# Fitting a minibinder to DinB, a few side chains at a time

A tyrosine on a loop is the landmark of this site on the damage-inducible protein DinB from Balneolaceae. Nearby, helices present more tyrosines and a cluster of histidines to a 67-residue minibinder.

The target sequence, possibly one domain of the protein: MKKCKGVLLSILVVLCWIQPLQAQETNNFKDQFNGHFDYASRVLALAEAMPAEKYSWRPDDGVMSVEEVYTHIARYNYYYLESSFGIPAPDDVDVENIESITGKEKVVDILKRSIEHVKGAIEEMPDSKLQEETQMYGNTVNGQAVLLQLITHKSEHVGQSIAYARMNGIVPPWNR

The starting binder: GLFDMYTEDFDDFFNRWVDAAVGPGGLSDEDRRKLRELMKPIYENRDKFRDLPELEDALQKALRALR

Modelled complex:
Amino acid sequence: MKKCKGVLLSILVVLCWIQPLQAQETNNFKDQFNGHFDYASRVLALAEAMPAEKYSWRPDDGVMSVEEVYTHIARYNYYYLESSFGIPAPDDVDVENIESITGKEKVVDILKRSIEHVKGAIEEMPDSKLQEETQMYGNTVNGQAVLLQLITHKSEHVGQSIAYARMNGIVPPWNR
Amino acid sequence: GLFDMYTEDFDDFFNRWVDAAVGPGGLSDEDRRKLRELMKPIYENRDKFRDLPELEDALQKALRALR
Repeated sequence: MKKCKGVLLSILVVLCWIQPLQAQETNNFKDQFNGHFDYASRVLALAEAMPAEKYSWRPDDGVMSVEEVYTHIARYNYYYLESSFGIPAPDDVDVENIESITGKEKVVDILKRSIEHVKGAIEEMPDSKLQEETQMYGNTVNGQAVLLQLITHKSEHVGQSIAYARMNGIVPPWNR
Repeated sequence: GLFDMYTEDFDDFFNRWVDAAVGPGGLSDEDRRKLRELMKPIYENRDKFRDLPELEDALQKALRALR
């Protein structure tokens, strides 16, 4: 009986040492992605604060308008998930035509829905998909690389949207 | 890296892109030639796209149109 207690304690100590390392490695990327994605998703508050009459404004004929930047963000929130992970947009979302949507109410709606779609997809995504090979831009990459690009592309356009707001005399809500 | 497609010659880009998208030998020789003809004008006009995801979407549409 005394020998069985010693073996059981040794097994418990070994199990404690192994599990924290695996949990840290798996949880770190999704947690970091979610934090960065939430930060970039502040663009939704900016879109809600932008006056409707400013939505068609563009700085030059050769560049996207205010609303086109928001719908461009929304389109590629859906695009990367389908293209690299095979996760389809909802049936009522026509991803190829998102950038044709105009008007504040509809644009804010699709932007919000696209953000919620990414959050749901990340929550449901098996952890193995982060290391699984896929393709992006003619490269064999892993799922983590695709998710980093999703945030990078979004953040470029969030910066663009902030500059557009400032050029029109609109202070972002988080700076008021 | 991710910017190679702005500086590569088309043949190197095409071979890398197709192998990543469908795997080595994932297309017949005939389909590979047809795809090359569809992708070449898109790639040669790559500077007309507003950003990289827009260009990639156009290339993926060319692949889907083949099938």

Every structure and binding effect here, however believable, is a prediction rather than a measurement. Each candidate is built from the working design, the best one so far, and compared with it.

## Helix 3 and the target's tyrosines

What does E54M+E56D do in the binder's helix 3? Predicted affinity rises, and both changes are kept. Binder Glu54 sits close to the target's Glu99, so neutral Met54 probably relieves a repulsion, though it makes little contact itself. The shorter Asp56 still lies against target Tyr137 and adds a hydrogen bond to target Tyr79. Either change could explain the gain, which comes despite binder Arg50 losing its salt bridge to Glu99.

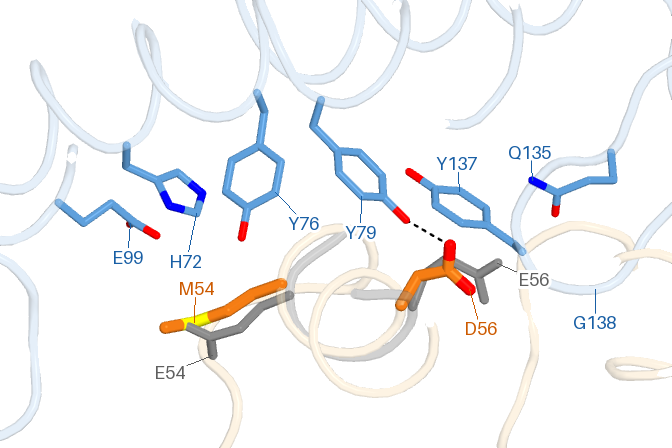
E54M and E56D near target Tyr76, Tyr79, Glu99 and Tyr137, with old side chains gray, new ones orange and target residues blue. Only one of the repeated predictions is pictured each time, with dashes for its possible hydrogen bonds; only those that persist from model to model count as bonds in the text.

How does M54E+D56I+K61R fare on the same helix? It scores far below the working design. No reliable bound structure emerges, so the old contacts are the only clues. Glutamate restores the negative charge near target Glu99, and isoleucine cannot make the side-chain hydrogen bond to target Tyr79. The effect of replacing binder Lys61, beside target Glu96, is unclear.

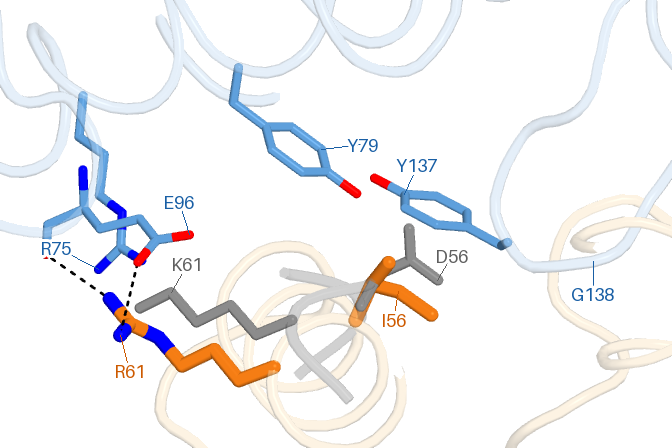
D56I and K61R with target Arg75, Tyr79, Glu96 and Tyr137.

## The binder's loops and neighboring helices

What about F3Y+A21S+R50V, spread over two loops and helix 1? This candidate scores above the working design and replaces it. Binder Val50 keeps arginine's contact with target Met64 and adds target His72, which binder Met54 now also meets. A compact nonpolar side chain may suit that spot, though the credit cannot be divided. Binder Tyr3 loses phenylalanine's contacts with target Tyr137 and Gln149 in this model, while Ser21, like the alanine before it, only grazes target Gln135.

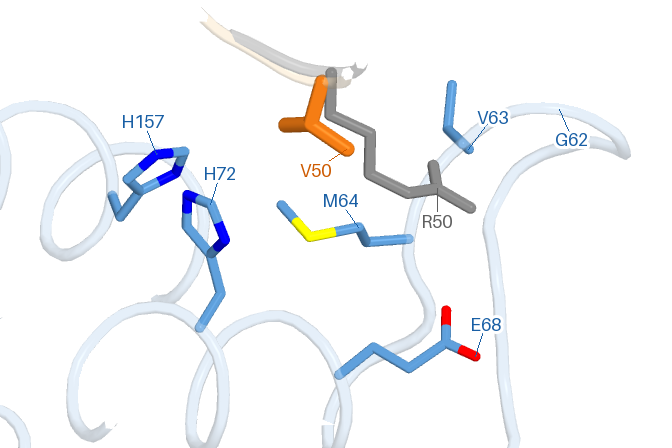
R50V beside target Met64, His72 and His157.

Does M5S+D57R help? No, predicted affinity falls. On helix 3, binder Asp57 forms a salt bridge with target Arg75 and a hydrogen bond with target Tyr76. Arginine gives up both and, although it pairs with target Glu99, puts a positive charge beside Arg75. In the binder's N-terminal loop, serine loses Met5's contact with target Tyr137. Both changes plausibly contribute.

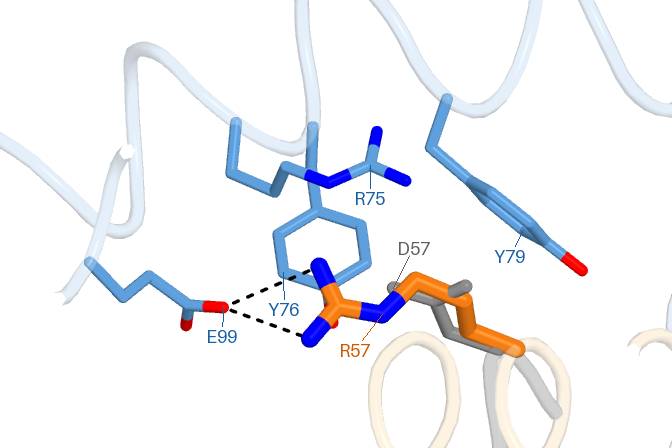
D57R among target Arg75, Tyr76, Tyr79 and Glu99.

Where does G1S+L52E, at the N-terminus and the start of helix 3, take the design? Predicted affinity rises, and the pair is carried forward. The contacts offer no clear reason: binder Ser1 has no lasting partner, and Glu52 rests on target Tyr137 just as leucine does. Elsewhere, binder Ala20 and Met54 gain contact with target Asn139 and Tyr76 respectively, while binder Asp57 loses its hydrogen bond to Tyr76.

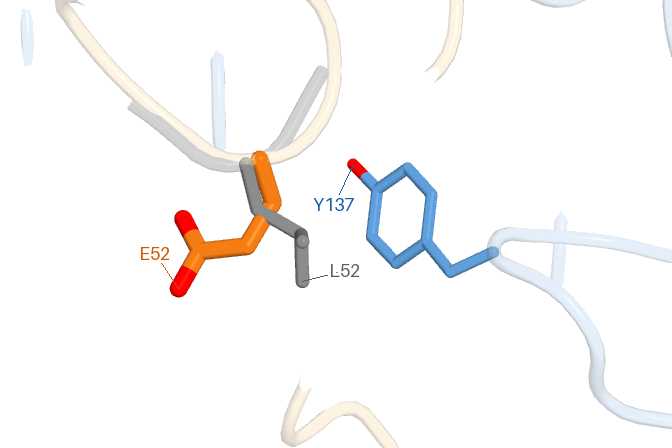
L52E next to target Tyr137.

What happens with F13A+D56E? Predicted affinity falls sharply, and the binder can no longer be placed with confidence. Glutamate keeps the charge at binder position 56, but its extra carbon may spoil the hydrogen bond to target Tyr79, a bond the starting Glu56 also lacks. Phe13, on binder helix 1, only brushes target Tyr137, so any cost of removing its ring may lie in the binder's own fold.

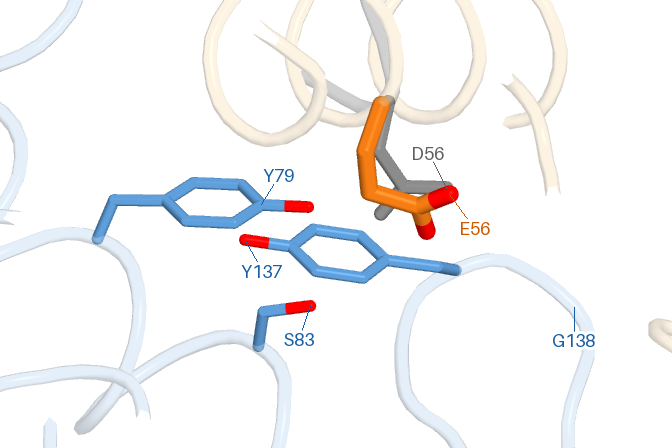
D56E with target Tyr79, Ser83 and Tyr137.

How does M5S+E52W compare? It scores far below the working design. Serine again gives up binder Met5's contact with target Tyr137, leaving just a glancing touch on target Asn139. Binder Trp52 still lies against Tyr137, but its neighbors Pro53 and Met54 lose contact with target Tyr79 and Tyr76 respectively. The bulky ring may nudge the start of helix 3 out of place.

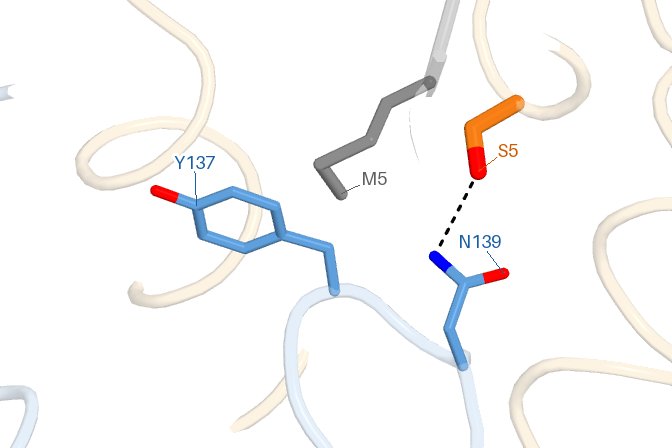
M5S near target Tyr137 and Asn139.

## Around the histidine cluster

What comes of D51Q+M54Q? The result is a large fall in predicted affinity, with no dependable model of the complex. In the working design, the binder's loop residue Asp51 hydrogen-bonds to target His72, His153 and His157. Glutamine is longer and uncharged, so it probably matches that cluster poorly. At binder position 54, it also puts a polar amide where methionine lies against the rings of target His72 and Tyr76.

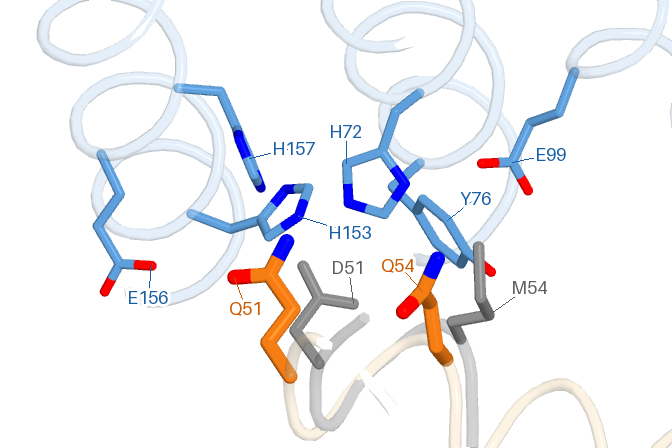
D51Q and M54Q with target His72, Tyr76, His153 and His157.

And R16M+D51A+D56E? This candidate lands far below the working design, its placement uncertain. Arg16, on binder helix 1, hydrogen-bonds to target Asn139 and the backbone of target Gly138, a role methionine cannot fill. Alanine has no polar group to offer the histidines, and D56E again lengthens the acid facing target Tyr79. Any of these could be responsible.

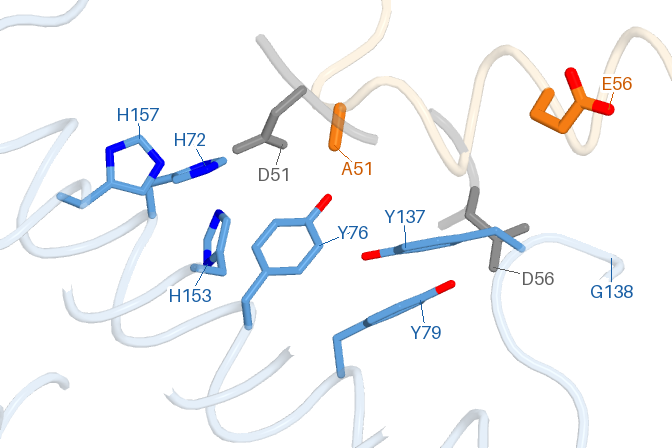
D51A and D56E with target His72, Tyr79, Tyr137, His153 and His157.

How do the serines of A20S+D51S perform? Predicted affinity falls steeply, and no trustworthy binding position emerges. Serine can form hydrogen bonds, but its short, neutral side chain probably cannot span the target's histidines as aspartate does. On binder helix 1, A20S adds a hydroxyl where a methyl group nestles against target Gly138 and Asn139.

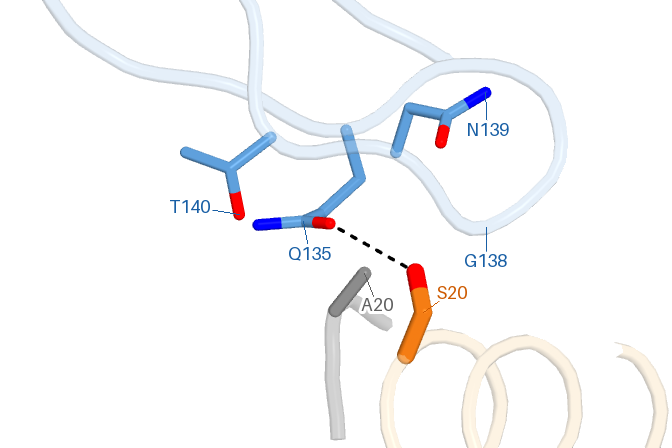
A20S beside target Gln135, Gly138 and Asn139.

What is the effect of D51E+K61M? It scores far below the working design, again without a reliable complex. Glutamate preserves the charge, which suggests that the target's histidines also call for aspartate's shorter reach. That remains an inference, because K61M simultaneously removes a positive charge from helix 3 beside target Glu96.

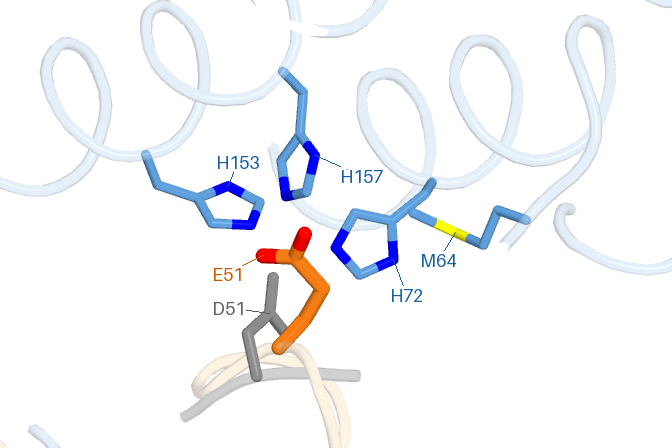
D51E, overlaid on the working design's pose, with target His72, His153 and His157.

## Helix 1 and the start of helix 3

Does W17N+M54Y improve the fit? Predicted affinity falls a long way, and the bound arrangement is unresolved. Binder Trp17, on helix 1, covers target Gly138, whose lack of a side chain lets a flat ring approach the backbone. Asparagine offers much less surface. Tyrosine at binder position 54 may also be too bulky and rigid for the space beside target His72 and Tyr76.

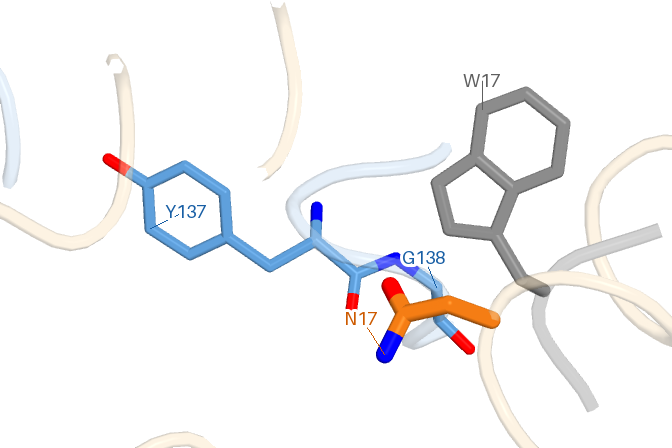
W17N next to target Tyr137 and Gly138.

What follows from E52L+P53A+M54E, at the start of helix 3? The candidate scores below the working design. Binder Pro53 nests among target Tyr76, Tyr79, Tyr80, Tyr137 and His153, whereas alanine reaches only Tyr76. Binder Glu54 trades methionine's ring contacts for a like charge near target Glu99. Both are likely costs, while binder Leu52 keeps the contact with Tyr137.

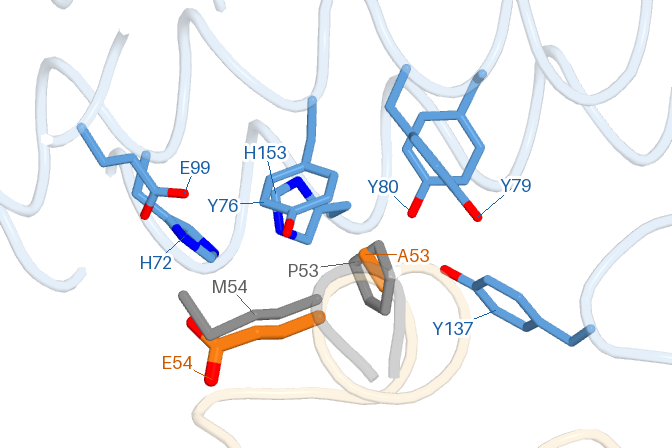
P53A and M54E among target Tyr76, Tyr79, Tyr80, Glu99, Tyr137 and His153.

How does the design respond to R16F+P53M+Q60L? Predicted affinity falls sharply, leaving no convincing bound structure. A long, flexible methionine may not fit the aromatic pocket that holds proline's compact ring, and phenylalanine cannot supply binder Arg16's hydrogen bonds. Binder Gln60, further along helix 3, only skims target Ser83 and Gln135, so its contacts explain little.

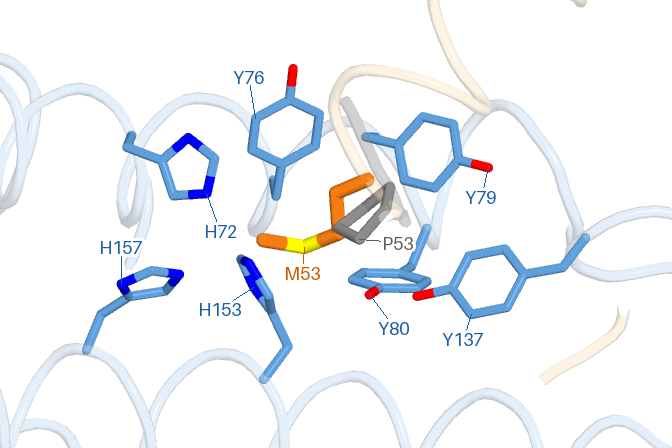
P53M, overlaid on the working design's pose, with target Tyr76, Tyr79, Tyr80, Tyr137 and His153.

Where does R16N+V50M land? It scores far below the working design. Binder Asn16 is polar but apparently too short: it hardly reaches target Gly138, and arginine's hydrogen bonds are gone. In the binder's loop, Met50 keeps valine's contact with target Met64 but loses target His72. Binder Met54 also slips off target Tyr76.

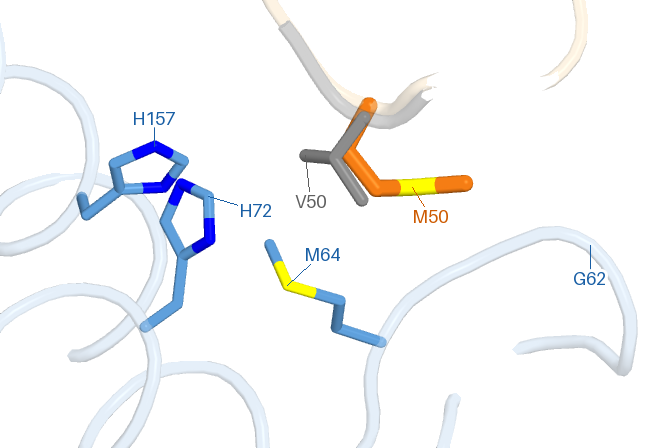
V50M beside target Met64, His72 and His157.

What does M5I+R16H+M54Y bring? Predicted affinity falls heavily, and the complex is too uncertain to read. Histidine probably lacks binder Arg16's reach toward target Gly138 and Asn139. The other changes replace flexible methionines with a branched side chain near target Tyr137 and a large ring near target His72 and Tyr76, and either may fit poorly.

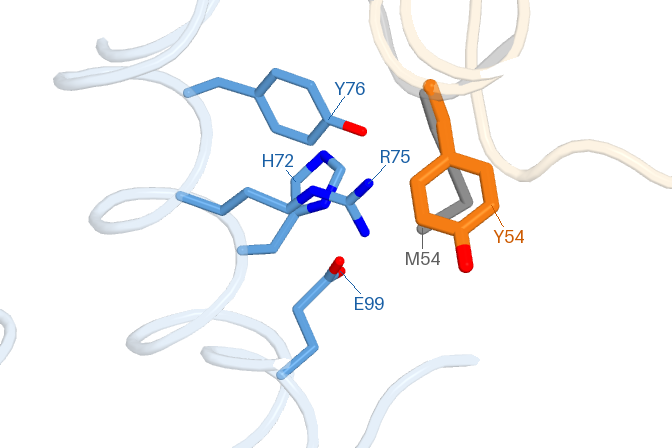
M54Y with target His72, Arg75, Tyr76 and Glu99.

## The whole interface

The best design overall carries G1S+F3Y+A21S+R50V+L52E+E54M+E56D. It scores far above the starting binder, and its interface is predicted with confidence.

Its sequence: SLYDMYTEDFDDFFNRWVDASVGPGGLSDEDRRKLRELMKPIYENRDKFVDEPMLDDALQKALRALR

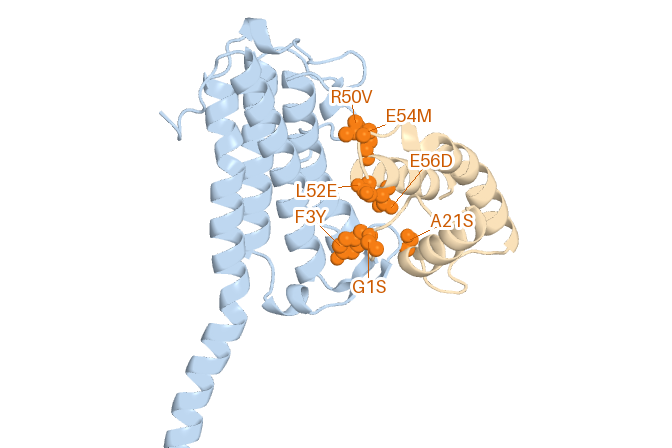
The final complex, with the target pale blue, the binder pale orange and side chains that differ from the start shown as orange spheres.

What does this target want from a binder? Every candidate combines changes, so preferences at single positions are inferred. The predictions favor Asp51 facing the target's histidines and compact Pro53 among its tyrosines. Around them, they favor binder Asp56 for a hydrogen bond to target Tyr79, binder Asp57 opposite target Arg75, and the binder's nonpolar Val50 and Met54 against target His72. Along the target's Tyr137 to Asn139 stretch, they favor a long hydrogen-bond donor in binder Arg16, with packing from binder Met5, Trp17 and Ala20.

On the binder, the predictions argue against lengthening or neutralizing the aspartates at 51 and 56, placing an acid at 54 or a base at 57, adding large rings at 52 or 54, and replacing Pro53 or Arg16.